# A helical minibinder against a methyl-accepting chemotaxis protein

The target is a methyl-accepting chemotaxis protein from Methylococcaceae, possibly a single domain of it. The site runs along its helices and is largely hydrophobic, with some charged side chains. The binder is a 94-residue minibinder with two helices. All structures and binding effects here are computed, not measured.

Target sequence: MEMDKFKQQVTRSVSDAHGISHRFGEIIQNVQALLPQFESVHEGMRSQSAGARQIRDSMVTLTDSVRVSAQALEETQAATHRLESAIDELRHEISTFRLS

Starting design, the first lead: GLEKLIKMIEKNYETLEKIIKKIKRLIKELEELKKEAEEIAAENPSEEIEKIIKKIEKLIKFLEKLLKIAKIASKISKIQLKIVKAVDEIEKNS

Here is the predicted structure of the unmutated complex.
Amino acid sequence: MEMDKFKQQVTRSVSDAHGISHRFGEIIQNVQALLPQFESVHEGMRSQSAGARQIRDSMVTLTDSVRVSAQALEETQAATHRLESAIDELRHEISTFRLS
Amino acid sequence: GLEKLIKMIEKNYETLEKIIKKIKRLIKELEELKKEAEEIAAENPSEEIEKIIKKIEKLIKFLEKLLKIAKIASKISKIQLKIVKAVDEIEKNS
Repeated sequence: MEMDKFKQQVTRSVSDAHGISHRFGEIIQNVQALLPQFESVHEGMRSQSAGARQIRDSMVTLTDSVRVSAQALEETQAATHRLESAIDELRHEISTFRLS
Repeated sequence: GLEKLIKMIEKNYETLEKIIKKIKRLIKELEELKKEAEEIAAENPSEEIEKIIKKIEKLIKFLEKLLKIAKIASKISKIQLKIVKAVDEIEKNS
């Protein structure tokens, strides 16, 4: 029985979950940092000239943040796929552990 | 325009929704595996099966935290989309 290989796979799955949490945390922090800018942009849309410059600057910053988030999301998606595979192997190992 | 940015945000939202659905499914699968492992432990107690149960519990807890975070990120993506679409309409009408 490959219980040690199974334990290693479970340990890897926990490590992947920590990596996913960290990457989601980065996404949240980046977006939360932009919330005051979004609120200011919303208020500035009523003030014609000052708002237009602020909107332009905010859109540049937002575009960069969205690109970084997209990369992190693709990596997170790949990590959840690895977690799914590890859970499938866990299911199989538990089934074989039940020997009658 | 802002069409490219809108498409990027929409794609991020769609990816987040897929991740959320998968995390929910993985939590459910882990809960079922935990129950099965507990039944094995009741019939044939061992240090090995108890360690497996504890690792499953830890993984469920991490996935539940991740699910909360992903749901917040999804709401933020919706707000981003709303704001950018409003700005895009203002620019088109000026």

Edits always name binder residues, and each variant is built from the current lead.

## The outer reaches of the site

The edit p.Leu2Val shortens a leucine that rests against target Met59. The variant is predicted to bind less strongly than the current lead. It has no reliable modelled placement; the shorter, branched valine may reach the methionine poorly and suit the helix less well.

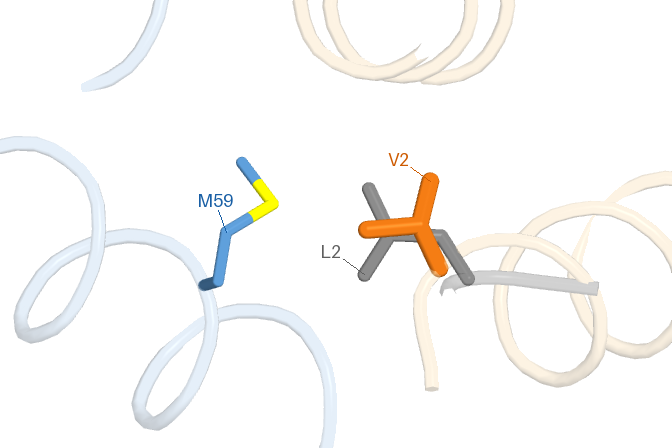
The edit p.Leu2Val near target Met59, with the old side chain gray, the new one orange and target residues blue. Here and below, any dashes link polar atoms that lie close in one sampled model; only those that persist from model to model count as bonds in the text.

In p.Ile56Thr/p.Ile90Ala, the old isoleucines touch target Leu90 and Met45, respectively. After these edits, the binder is expected to hold the target more loosely than the current lead does. Its position is uncertain. Both edits remove hydrophobic surface, and either could be responsible.

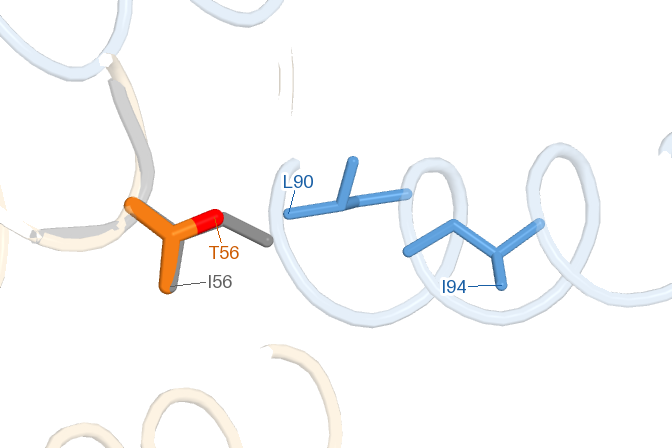
The edit p.Ile56Thr, overlaid on the earlier pose, with target Leu90 and Ile94.

The edit p.Glu48Tyr replaces a glutamate that only grazes target Met3, Lys7 and Phe97. The variant keeps its predicted affinity and is not adopted. The ring settles against Met3 and Phe97, but this peripheral packing seems to add little.

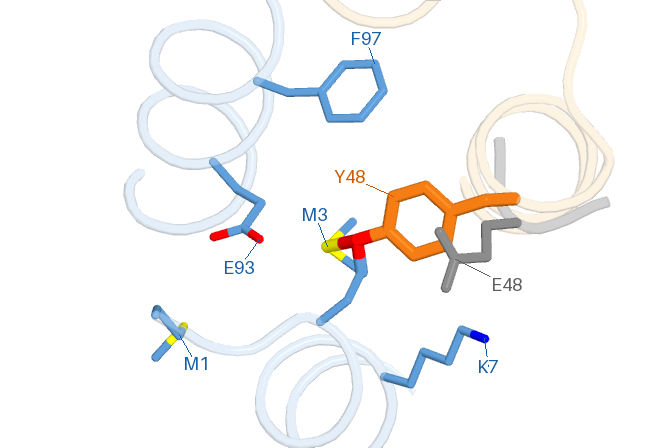
The edit p.Glu48Tyr with target Met3, Lys7 and Phe97.

## Along the first helix

The pair p.Leu2Lys/p.Asn12Gln changes the leucine on target Met59 and an asparagine that hydrogen-bonds to the backbone of target Val66 while touching Ala70 and Leu73. The variant is predicted to bind far less strongly than the current lead. No dependable pose emerges. A charge at a hydrophobic contact and an overlong hydrogen-bonding side chain are both plausible causes.

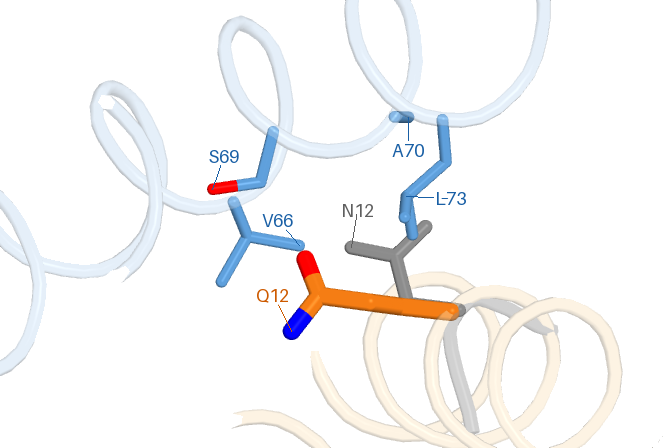
The edit p.Asn12Gln, overlaid on the earlier pose, with target Val66, Ala70 and Leu73.

In p.Ile19Phe/p.Phe62Tyr, the isoleucine lies against target Phe24, Thr76 and Gln77, and the phenylalanine brushes target Ala17. The modelled hold on the target is looser than the current lead's. The binder cannot be placed with confidence; a ring may crowd position 19, though the added hydroxyl at 62 could also matter.

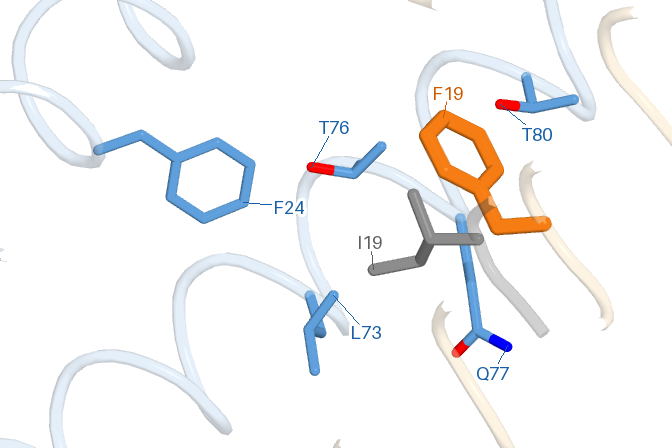
The edit p.Ile19Phe with target Phe24, Thr76 and Gln77.

The pair p.Leu30Met/p.Glu39Gln alters a leucine touching target Ile87 and a glutamate salt-bridged to target Arg98. The variant loses predicted affinity, and its pose is unresolved. Glutamine cannot form that salt bridge and methionine is more flexible than leucine, but the two effects cannot be separated.

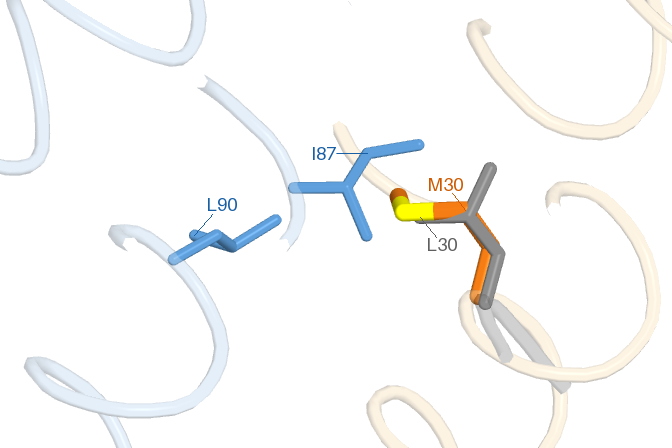
The edit p.Leu30Met with target Ile87 and Leu90.

The single edit p.Ile19Trp again replaces the isoleucine among target Phe24, Thr76 and Gln77. Computed binding is weaker than for the current lead, with no trustworthy pose. Together with the phenylalanine variant, this suggests too little room for an aromatic ring.

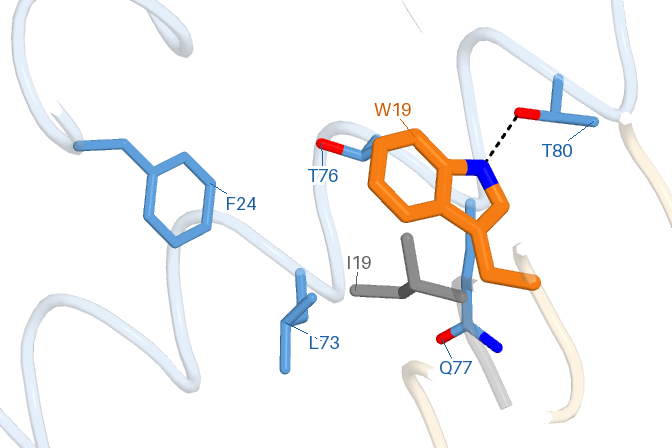
The edit p.Ile19Trp with target Phe24, Thr76 and Gln77.

In p.Asn12Gln/p.Glu29Lys, the asparagine is the one bonded to target Val66, and the glutamate pairs with target Arg91 while lying near target Asp88. The binder is predicted to grip more loosely than the current lead. Its placement is again doubtful. Lysine might suit Asp88 but repel Arg91. Both variants with Gln12 fare worse, although neither tests it alone.

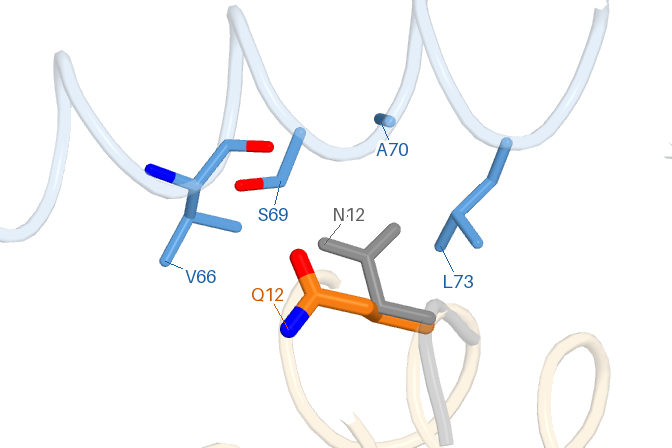
The edit p.Asn12Gln with target Val66, Ser69, Ala70 and Leu73.

## The second helix and the middle of the site

The edit p.Ile49Lys replaces an isoleucine resting on target Phe97. Predicted affinity holds steady, and the current lead stays. Lysine also touches the ring, probably through the hydrocarbon part of its side chain.

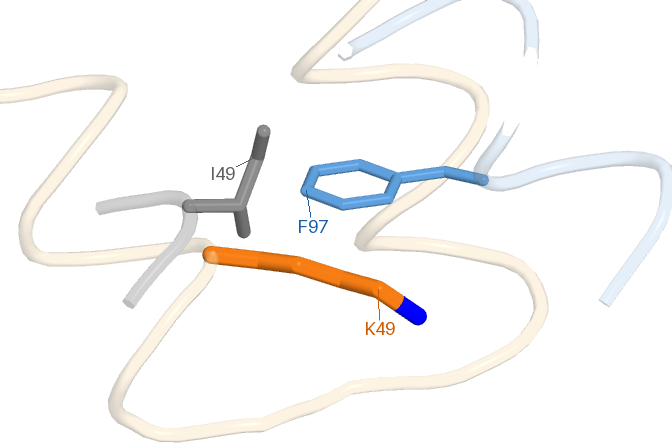
The edit p.Ile49Lys with target Phe97.

The pair p.Leu16Ser/p.Ala70Pro changes a leucine against target Leu73 and an alanine against target Phe24. The variant is predicted to bind far more strongly and becomes the current lead, carrying both edits forward. Ser16 still touches Leu73, while Pro70 only skims target Leu73 and Thr76. Binder Ile19 and Ala73 now also meet Leu73, and binder Gln80 hydrogen-bonds to target Ser65, though binder Met8 loses target Arg67. A smaller side chain and a proline-induced bend may let the helices seat differently, but neither edit can be credited alone.

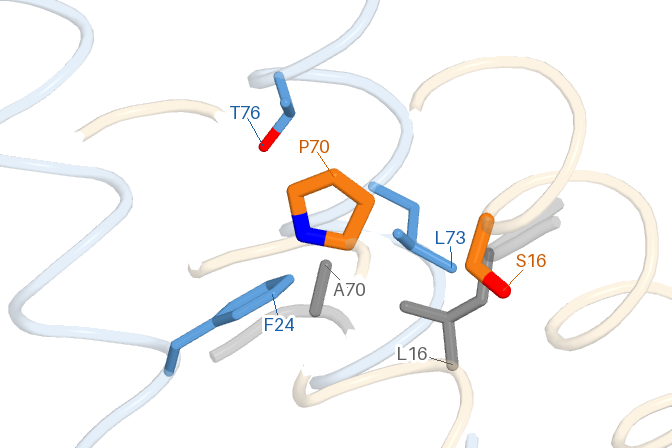
The edits p.Leu16Ser/p.Ala70Pro with target Phe24, Leu73 and Thr76.

The edit p.Asp88Tyr replaces a binder aspartate with no steady target contact. The binder is expected to hold on more tightly, and this variant becomes the current lead. Tyrosine makes no steady contact either. Elsewhere, binder Phe62, Leu66 and Ile69 gain target Val10, Ala79 and Ala17, respectively, while binder Gln80 loses target Leu62. The benefit appears indirect, and the contacts do not reveal its cause.

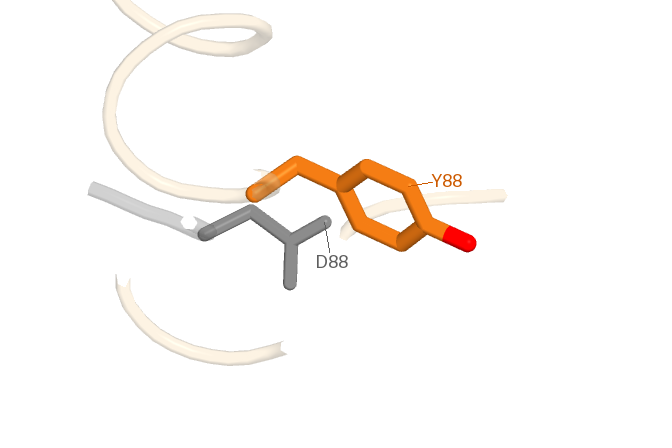
The edit p.Asp88Tyr, with no target residue near enough to draw.

The edit p.Lys55Phe changes a lysine that, in the current lead, lies against target Met3, Phe6 and Leu90. The variant keeps its computed affinity and is set aside. Phenylalanine retains Met3 and Phe6 and trades Leu90 for Lys7, apparently an even exchange.

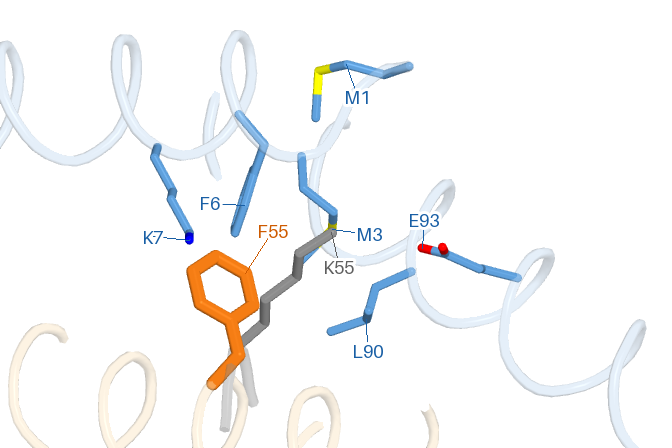
The edit p.Lys55Phe with target Met3, Phe6, Lys7 and Leu90.

The edit p.Ile76Gln replaces an isoleucine nestled against target Ile27 and Ile28. The variant is predicted to bind about as strongly as the current lead, which stays. Glutamine makes only glancing contact with target Ile28 and Val31. Other contacts are lost too, but binder Leu2 and Gln80 regain target Met59 and Leu62, perhaps compensating.

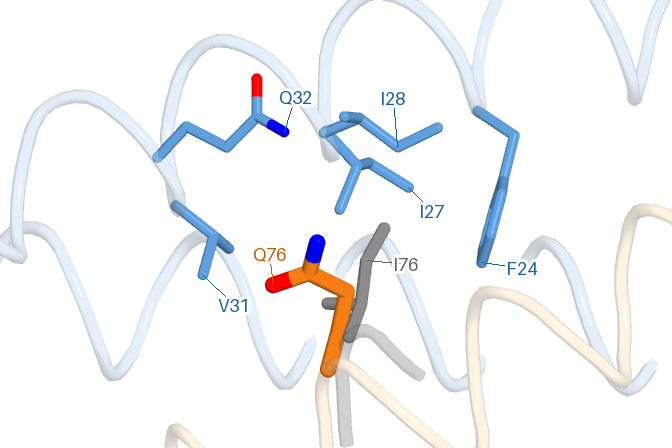
The edit p.Ile76Gln with target Ile27, Ile28 and Val31.

## The target's C-terminal stretch and the central groove

The edit p.Glu36Arg reverses the charge of a glutamate that touches target Ile94 and forms a salt bridge with target Arg98. The modelled grip is about as tight as the current lead's, and the edit is not kept. Arginine gives up those contacts and sits near the like charge of target Arg91. The contacts do not explain why this costs so little.

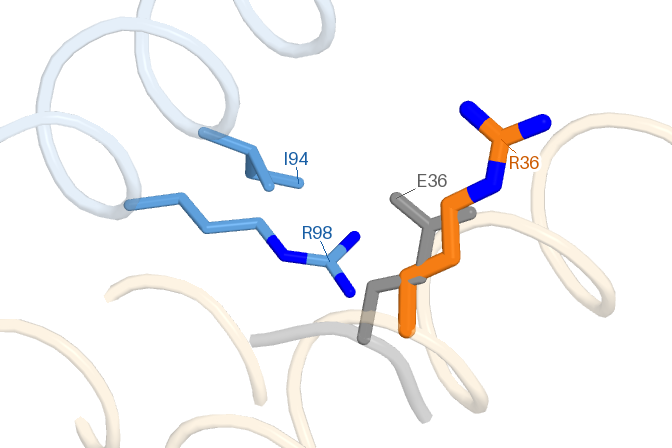
The edit p.Glu36Arg with target Ile94 and Arg98.

In p.Ile40Glu/p.Leu66Phe, the isoleucine touches target Phe97, and the leucine touches target Thr76, Ala79 and Thr80. Predicted affinity is essentially unchanged, so the current lead stands. Both new residues keep those partners; Glu40 adds target Arg98, and Phe66 adds target Ala17 and Leu83. Binder Ser16 and Ile19 lose target Leu73, which may offset the gains.

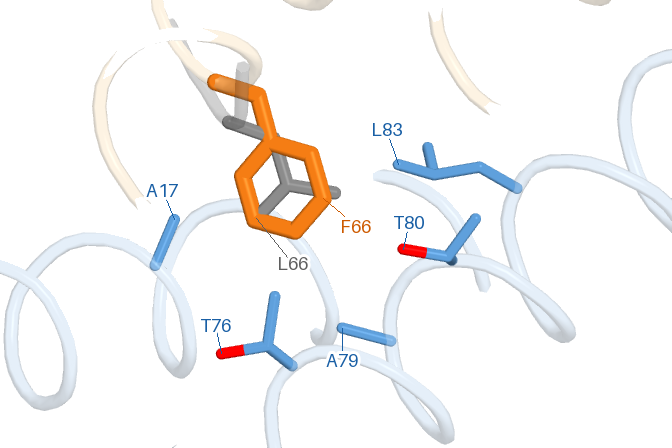
The edit p.Leu66Phe with target Ala17, Thr76, Ala79, Thr80 and Leu83.

The edit p.Leu33Trp enlarges a leucine lying against target Arg91 and Ile94. The variant is predicted to bind less strongly than the current lead. Tryptophan keeps both partners and reaches target Ile87, while binder Phe62 shifts from target Val10 to Leu83. The bulky ring may disturb the fit between helices despite its wider reach.

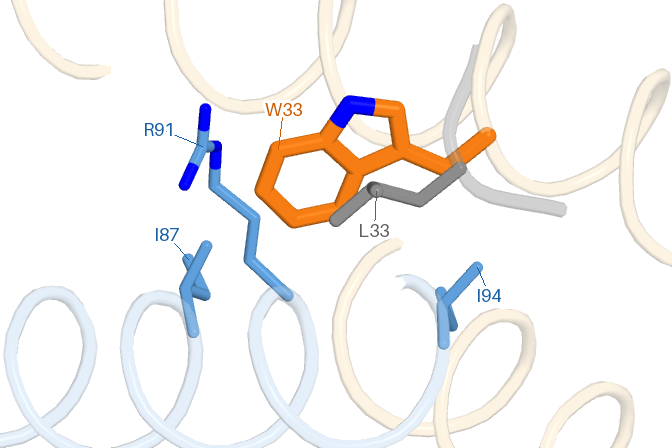
The edit p.Leu33Trp with target Ile87, Arg91 and Ile94.

The pair p.Leu30Lys/p.Ile69Trp changes the leucine on target Ile87 and an isoleucine against target Ala17, Ile20 and Phe24. The binder is expected to hold on more loosely than the current lead. Lys30 still touches Ile87, and Trp69 trades Ala17 for target Ser21. Contacts with target Val31, Leu62 and Leu73 are lost as others appear. Either the charge beside Ile87 or the large ring could be the cause.

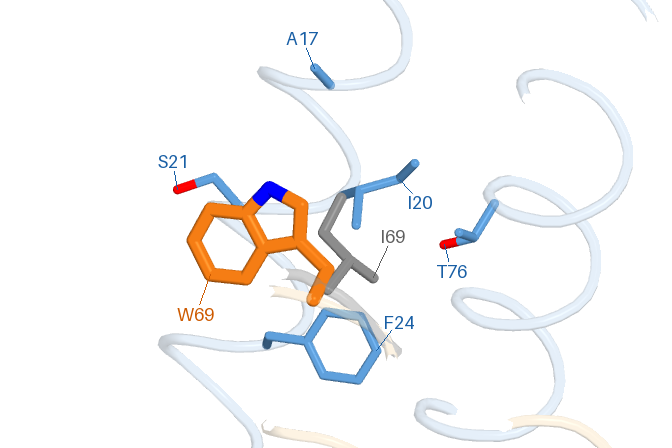
The edit p.Ile69Trp with target Ala17, Ile20, Ser21 and Phe24.

## The whole interface

The best design overall is p.Leu16Ser/p.Ala70Pro/p.Asp88Tyr. Its predicted binding is far better than the starting design's, and its interface is modelled with confidence.

Final sequence: GLEKLIKMIEKNYETSEKIIKKIKRLIKELEELKKEAEEIAAENPSEEIEKIIKKIEKLIKFLEKLLKIPKIASKISKIQLKIVKAVYEIEKNS

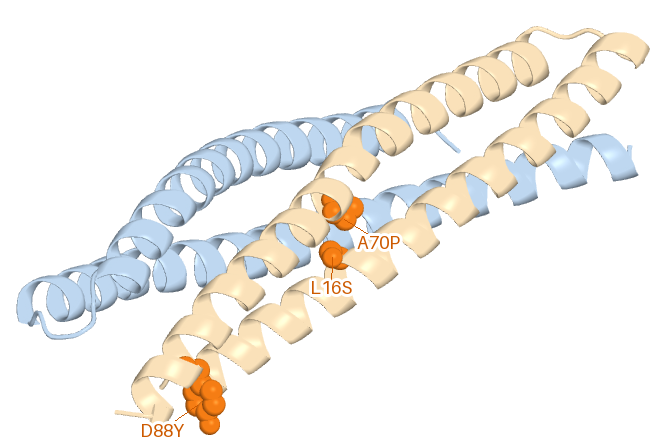
The final complex, with the target pale blue, the binder pale orange and side chains that differ from the start as orange spheres.

The predictions favor a long strip of mostly aliphatic side chains. On the first helix, binder Leu5, Met8 and Ile9 cover target Val66, Ile19 meets target Leu73, and Leu26, Leu30 and Leu33 follow target Ile87 to Ile94. On the second, binder Ile56 meets target Leu90, Ile69 meets target Phe24, and Ile83 and Val87 reach target Leu35 and Phe38. The favored design also retains binder Asn12 for its backbone hydrogen bond, and Lys22 and Glu29 opposite target Glu84 and Arg91.

The largest predicted gain comes from serine at binder position 16 together with proline at 70, and tyrosine at 88 helps without steady target contact. Binder positions 36, 48, 49, 55 and 76 tolerate the substitutions tried. The predictions argue against shortening Leu2, against large aromatic rings at 19 and 33, and, less certainly because the edits come in pairs, against changing Asn12 or Leu30, trimming Ile56 and Ile90, or placing tryptophan at 69.